Antibody replacements at a loop and helix site on 3-oxoacyl-ACP reductase

A phenylalanine standing on a surface loop is the landmark of this site on 3-oxoacyl-ACP reductase from Actinomycetota. Around it lie a second loop with two prolines and a helical stretch that mixes isoleucines with glutamates.

Target sequence: MAEALGMPSAVMDVCDTGALPAAVEEAAIALDGIDGLVHAAGRVLPEPVGAYTEESWDAVLDVNLRAQALLTQLLLPHLEKAAADGGSPAVVGISSIEGLAANPFIPAYCASKAGLLGMTRSMAAQLGPLGIRVNAVCPGFIHTPMLQIALDVEEIRASFEQAAPMGRLGQPQEVAAAVAFLMSPKASFITGTQLVVDGGVTSRHA

Starting antibody Fv: VH: QVQLVQSGAEVKKPGASVKVSCKAFGYSFTSHGLHWVRQAPGQGLEWVGWIYPEYGNIRYAQKFQGRVTMTRDTSISTAYMELSRLRSDDTAVYYCARDLPYQYFTLASWGQGTMVTVSS VL: DIQMTQSPSSVSASVGDRVTIACQASQYVSDYVNWYQQRPGKAPQLLIYKASTLRSGVPSRFSGSGSGTDFTLTINSLQPEDFATYYCQQILIWPLTFGGGTKLEIK

A model of the two together, with the target as the first chain:
Amino acid sequence: MAEALGMPSAVMDVCDTGALPAAVEEAAIALDGIDGLVHAAGRVLPEPVGAYTEESWDAVLDVNLRAQALLTQLLLPHLEKAAADGGSPAVVGISSIEGLAANPFIPAYCASKAGLLGMTRSMAAQLGPLGIRVNAVCPGFIHTPMLQIALDVEEIRASFEQAAPMGRLGQPQEVAAAVAFLMSPKASFITGTQLVVDGGVTSRHA
Amino acid sequence: QVQLVQSGAEVKKPGASVKVSCKAFGYSFTSHGLHWVRQAPGQGLEWVGWIYPEYGNIRYAQKFQGRVTMTRDTSISTAYMELSRLRSDDTAVYYCARDLPYQYFTLASWGQGTMVTVSS
Amino acid sequence: DIQMTQSPSSVSASVGDRVTIACQASQYVSDYVNWYQQRPGKAPQLLIYKASTLRSGVPSRFSGSGSGTDFTLTINSLQPEDFATYYCQQILIWPLTFGGGTKLEIK
């Protein structure tokens, strides 16, 4: 995701909350300030009702939801500075169509992606007066390395392509384009919302 | 091509343990659940349990709880099932089977099976 | 545990016949039922998943139907290679239980 956007990136364990402040400071130096955040880290663990534990549930929520909350908070002084300097600071969380409609057997994942949408609205309401915009993107079935593994099973590929009225998978560049738009000044009056990038999967009757 | 290659047949005495291996080829071992299913001679299929190799999470059928241990070594794409305190009614072919992302718990690919014979 | 009851336990039929195999779950499982074919001496193979979706490469003479507790596998125009044992499996609630099997014998 980050490489598709052409932005600097760093690898870190977002569940290691003690390491986040140092990682943020290193990024601030490398970028000569920070005016945006895109949270794209995600974890899925297919444990249905009856199988999941507190630990396995938390492991999903920590990556998909808590990490964005903590990173946004750590970045707040930098985003405020960017706004004060006449910039257009923004935060984008990568949710999923699973946060809008559900796939079975992954309740922690779905909860985390739906929760991200609620968190987005609350953060946008608070940070809007500071000139900081907060939005989400909800990708559908996107041709990624992770999904490619599932696509090696022909019936899965056909199922995903048929789910979208556009009859195909999305490409990472198509999601990146939506993220880039929401991060840009062209989205100056857009905050607290989600942009669905799914080829129509969620907009029709099943 | 997806392949699951299991270890060879085993003959054991009652009270012993057996450890069956399942080596995965042709797919990302850590991104799919792996199941163990057994079949006694002339009998039906019986689900033993599941492991998710990326995180090592495991679940066993209650019947096997306390006697079965499922593990994996992600560095060699290999899963293991160990069954202890063997009884004659544990005589069966033991299969490993890979499930699917997004179509969870659908056993799309099966190993060739490992015959475990428990006799005195 | 959810019990999966298959009937009949065996069936004899001629090439060209239509065969129907039933599977009943002891409680509601929606459409979360898979069907497997096992030829003698071989590992099982997935035929149908989610009650009615044929796996790629499975001949169109196979079909599945049902929802809730009652499921069927139908083979139209039986062929000699269809001699096998067929299993249903529910995948909604762990443990993932199989039916007892239906052995199809060709006359």

All structures and binding outcomes here come from computation, and none has been measured. Residues are numbered sequentially along each chain, not by an antibody convention.

At the start, heavy-chain CDR-H2 lies along target R43 to E47, while CDR-H3 reaches both target F105 and the stretch around target I156. The light chain flanks target F105, P48 and E155. Each step modifies the template, meaning the best design so far.

The first step combines heavy-chain Y55F, R59T and Q103Y, and predicted affinity is higher. Without its hydroxyl, the CDR-H2 ring at 55 leaves target R43, keeps L45 and settles against target E55, S56 and A59. In CDR-H3, Y103 retains the glutamine's contact with target I156 and adds a hydrogen bond to S159. Heavy-chain 59 only grazes target A51 either way. The aromatic replacements seem the likelier contributors, but neither is isolated. All three enter the template.

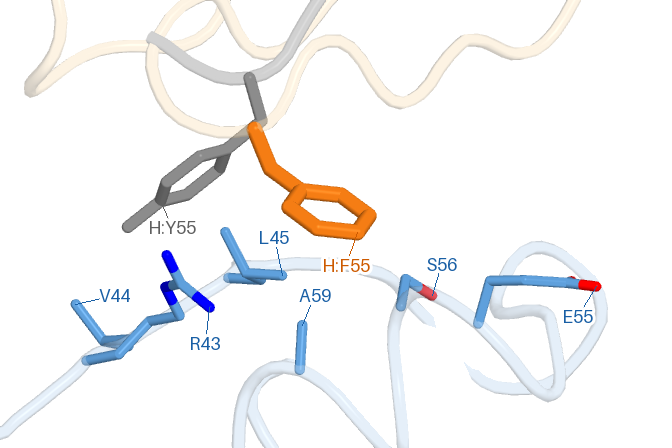
Heavy-chain Y55F, with the old side chain gray, the new one orange, and target residues including R43, L45, E55, S56 and A59 blue. In every panel, a dashed line is a polar contact in that particular model; the text goes by what most predictions agree on, which may be fewer bonds.

Heavy-chain S28L and E54D, together with light-chain R55F, leave predicted affinity about the same. The leucine in CDR-H1 just brushes target I149, and the shorter acid in CDR-H2 preserves the salt bridge to target R43. In CDR-L2, the phenylalanine trades a glancing contact with target E155 for packing against V153. None is kept.

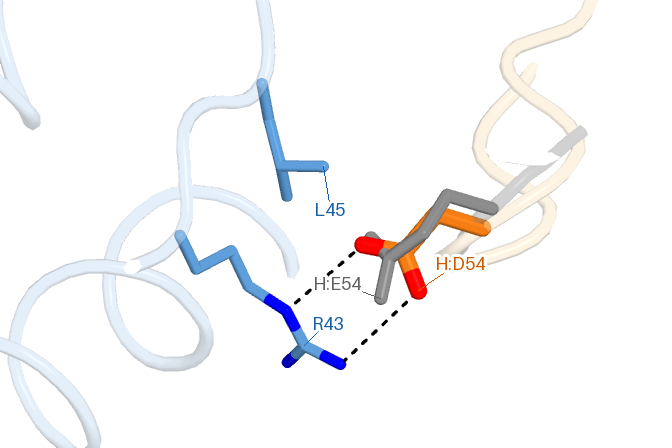
Heavy-chain E54D beside target R43 and L45.

Heavy-chain H32F, in CDR-H1, is computed to be neutral. Both rings rest on target I149, which suggests that the histidine's polarity matters little there. The template keeps H32.

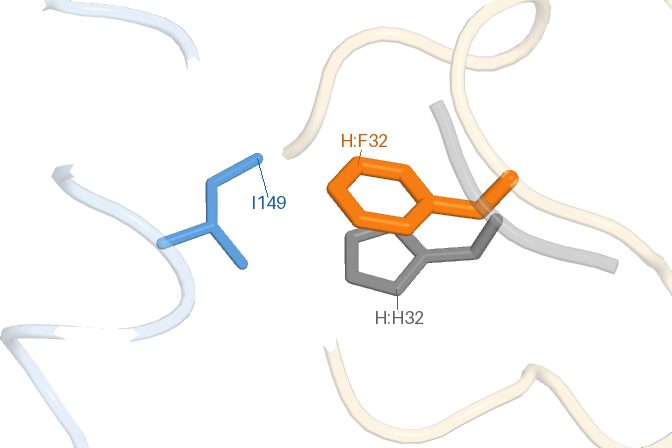
Heavy-chain H32F with target I149.

With heavy-chain L100F in CDR-H3, the design is expected to be neither a stronger nor a weaker binder. The leucine touches target I156, and the larger ring reaches V153 too. Elsewhere, heavy-chain W50 and N57 lose target E47, and heavy-chain F105 loses target P46, possibly cancelling the gain. The template is unchanged.

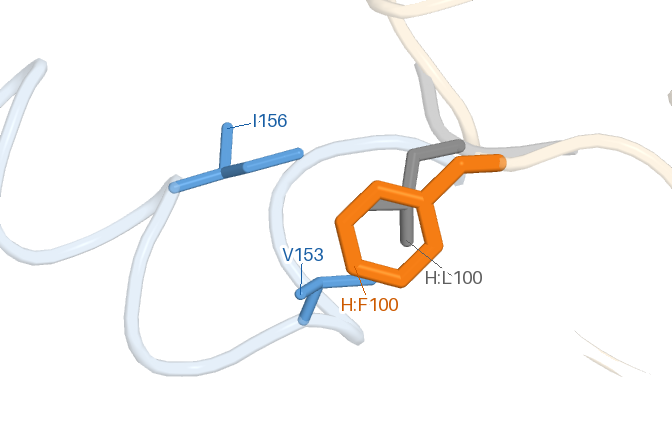
Heavy-chain L100F near target V153 and I156.

Pairing heavy-chain Y52I with Y103T is predicted to be very harmful. In the template, Y52 of CDR-H2 covers target L45 and P46, while heavy-chain Y103 meets target I156 and S159. The variant cannot be placed reliably on the target, so there are no new contacts to read. Short branched side chains probably cannot span the surfaces these rings cover, although the blame cannot be divided between them. Both tyrosines stay.

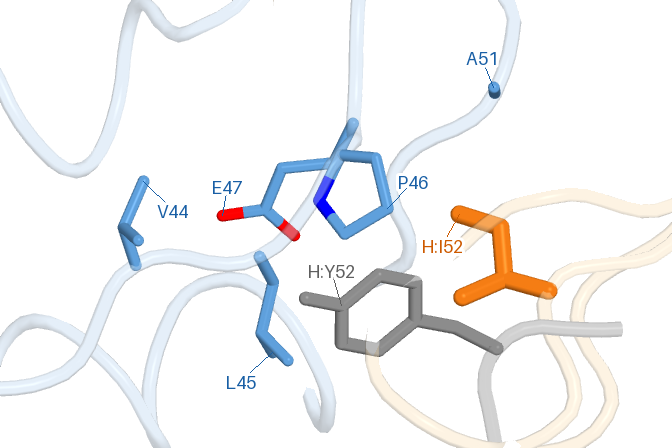
Heavy-chain Y52I with target V44, L45, P46, E47 and A51.

Light-chain S56N, in CDR-L2, is predicted to be harmless but no help. The backbone hydrogen bond with target E155 survives, and the asparagine adds a contact with target E154 that apparently counts for little. It is not carried forward.

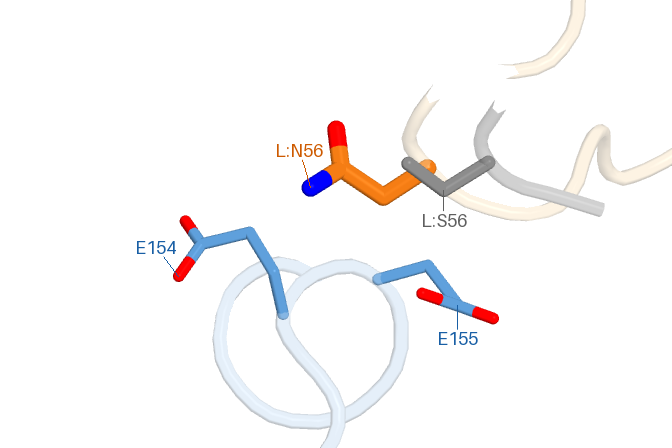
Light-chain S56N beside target E154 and E155.

For heavy-chain S28T, predicted affinity is essentially unchanged. The serine has no lasting contact, whereas threonine, with its extra methyl, leans on target I149. As with the earlier leucine, reaching that isoleucine brings no evident return, and serine remains.

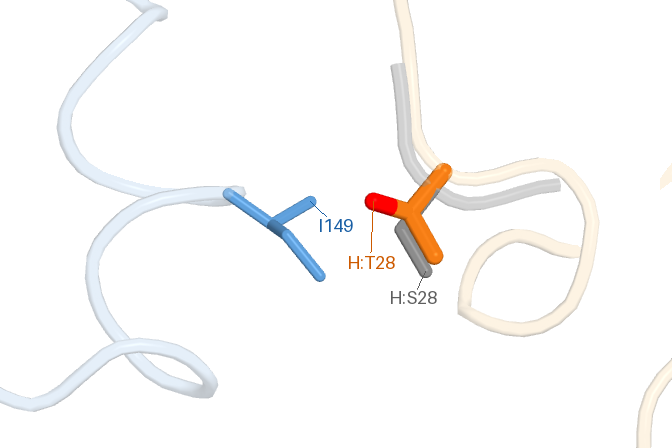
Heavy-chain S28T near target I149.

Heavy-chain A108D, at the base of CDR-H3, is computed to be favorable. Neither residue holds a contact with the target, so direct interactions do not explain the result. Elsewhere, heavy-chain P101 picks up target V153 and light-chain S56 gains a hydrogen bond to target E155, while heavy-chain N57 slips off target S56. The aspartate may alter how CDR-H3 sits. It joins the template.

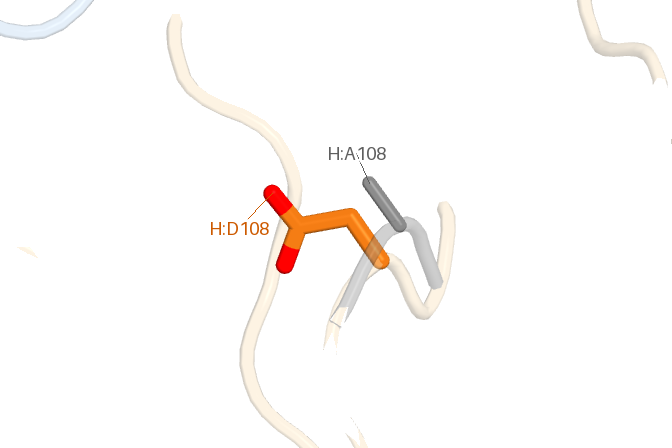
Heavy-chain A108D, with no target residue near enough to draw.

Heavy-chain H32V with E54D makes no appreciable difference to predicted affinity. The valine still meets target I149, as heavy-chain Y27 and S31 now also do, and the aspartate again pairs with target R43. Position 32 seems not to need a ring, and either acid appears to serve at 54. The template stands.

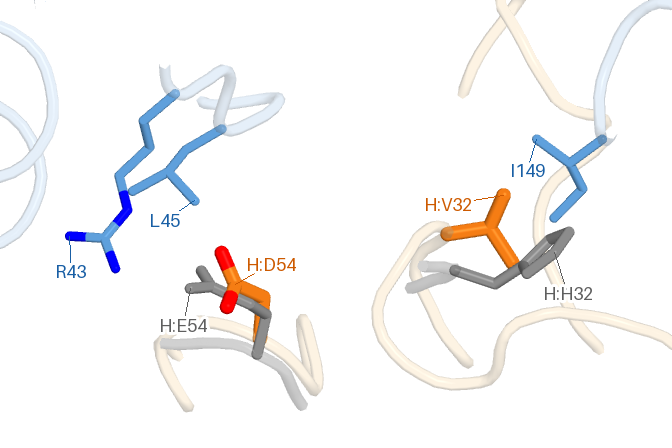
Heavy-chain E54D and H32V with target R43, L45 and I149.

The light-chain W94V variant is expected to be a weaker binder. The CDR-L3 tryptophan lies across target P48 and A51, whereas valine only skims target G50. Heavy-chain T59 gains contact with target A51, but heavy-chain N57 loses its hydrogen bond to target E47 and heavy-chain F105 leaves target P46. A broad indole probably suits this run of small residues because it reaches and covers them, so it stays.

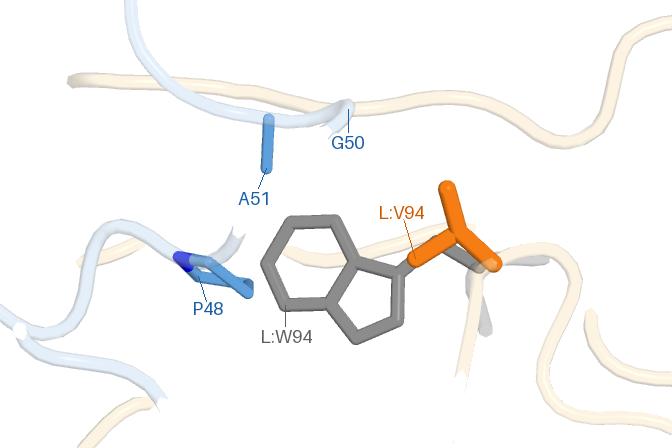
Light-chain W94V beside target P48, G50 and A51.

Heavy-chain F55L, Y103A and Y104R together are computed to be strongly unfavorable. The leucine keeps target L45 and S56 but gives up E55 and A59. The two CDR-H3 positions roughly exchange partners. The alanine leaves target I156 and S159 for P46 and F105, while the arginine abandons target P46, F105 and I106 and hovers at the edge of I156, S159 and F160. Removing three rings and bringing a charge to a mostly nonpolar patch could each cost something, but their shares are unknown. None is retained.

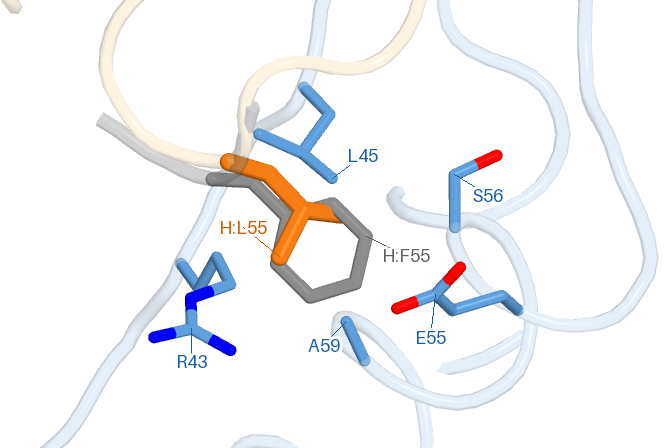
Heavy-chain F55L with target R43, L45, E55, S56 and A59.

Light-chain Y49H, in the framework, leaves predicted affinity about level. Histidine still lies against target E155 but lacks the tyrosine's hydrogen bond to it, and a few heavy-chain contacts also lapse. That bond seems dispensable, perhaps because water can satisfy the glutamate instead. The template keeps tyrosine.

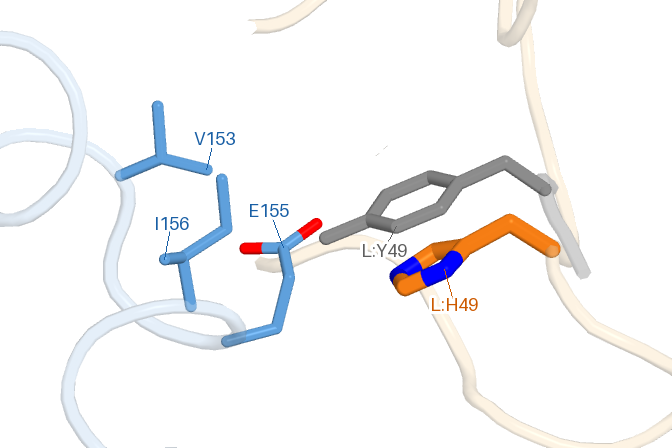
Light-chain Y49H near target V153, E155 and I156.

Heavy-chain L100F, now paired with T106A, is predicted to be helpful. The ring holds the leucine's contacts with target V153 and I156 and adds E155, while CDR-H3 position 106 has no persistent contact before or after. Heavy-chain S31 gains target I149. Heavy-chain N57 moves its hydrogen bond from target E47 to the backbone of P46, and heavy-chain Y102 leaves target F141 and F160 while bonding to the backbone of M146. Since L100F alone is neutral on an earlier template, the gain may come from T106A, from the pair, or from the presence of heavy-chain D108. Both replacements enter the template.

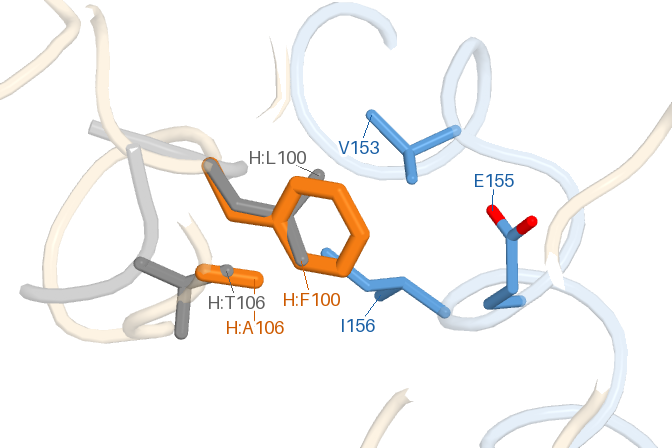
Heavy-chain L100F and T106A with target V153, E155 and I156.

Combining heavy-chain Y104W with light-chain Y32K is computed to be neutral. In this template heavy-chain Y104 sits on target I156 and F160, and tryptophan extends that to A150. In CDR-L1, the lysine keeps target F105 but loses P104, and light-chain L92 also lets go of target F105. A gain may offset a loss, or both may be small. Neither is adopted.

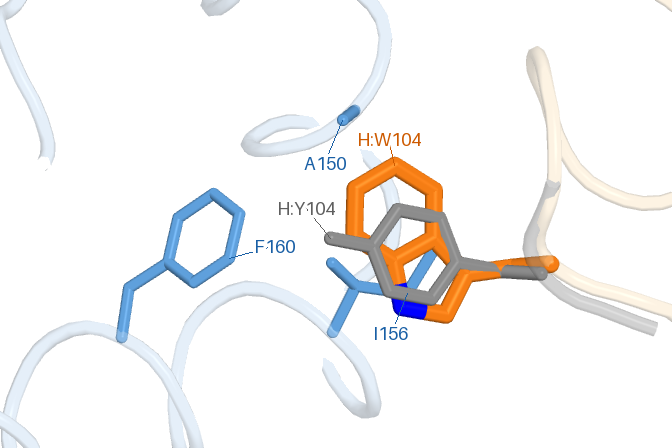
Heavy-chain Y104W beside target A150, I156 and F160.

The best design overall carries heavy-chain Y55F, R59T, L100F, Q103Y, T106A and A108D, with the original light chain. Its predicted affinity is much higher than that of the starting antibody, although confidence in the modelled interface is only moderate.

Final sequence: VH: QVQLVQSGAEVKKPGASVKVSCKAFGYSFTSHGLHWVRQAPGQGLEWVGWIYPEFGNITYAQKFQGRVTMTRDTSISTAYMELSRLRSDDTAVYYCARDFPYYYFALDSWGQGTMVTVSS VL: DIQMTQSPSSVSASVGDRVTIACQASQYVSDYVNWYQQRPGKAPQLLIYKASTLRSGVPSRFSGSGSGTDFTLTINSLQPEDFATYYCQQILIWPLTFGGGTKLEIK

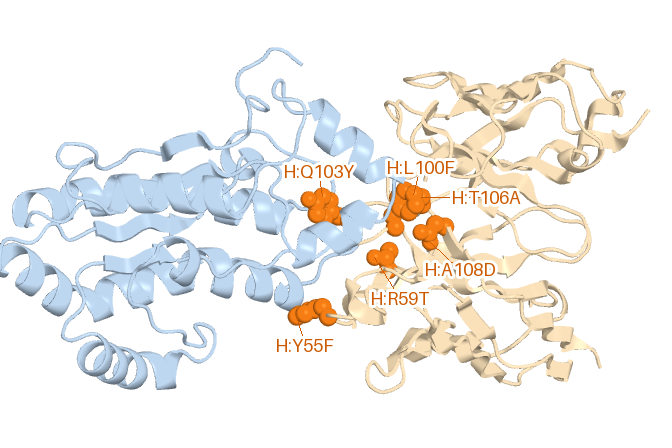
The whole final complex, with the target pale blue, the binder pale orange, and side chains that differ from the start as orange spheres.

The predictions favor broad aromatic side chains over this target's nonpolar patches. Heavy-chain W50, Y52 and F55 and light-chain W94 cover the target loop from L45 to A51. Heavy-chain F105 and light-chain Y32 and L92 gather around target F105. Heavy-chain F100, P101 and Y102 follow the stretch from target M146 to I156. Heavy-chain Y103 ends up on target V44, P46 and I106, and heavy-chain Y104 on target I156 and F160. That roughly reverses their earlier placement, so their exact partners are uncertain.

Around this core, the favored models keep an acid at heavy-chain 54 facing target R43 and polar CDR-L2 groups facing target E155. They also carry aspartate at heavy-chain 108 and, alongside F100, alanine at 106, both without steady target contact. Extra contact with target I149 or E154 shows no computed benefit by itself. Above all, the predictions argue against shrinking light-chain W94 or stripping several rings at once from heavy-chain 52, 55, 103 and 104.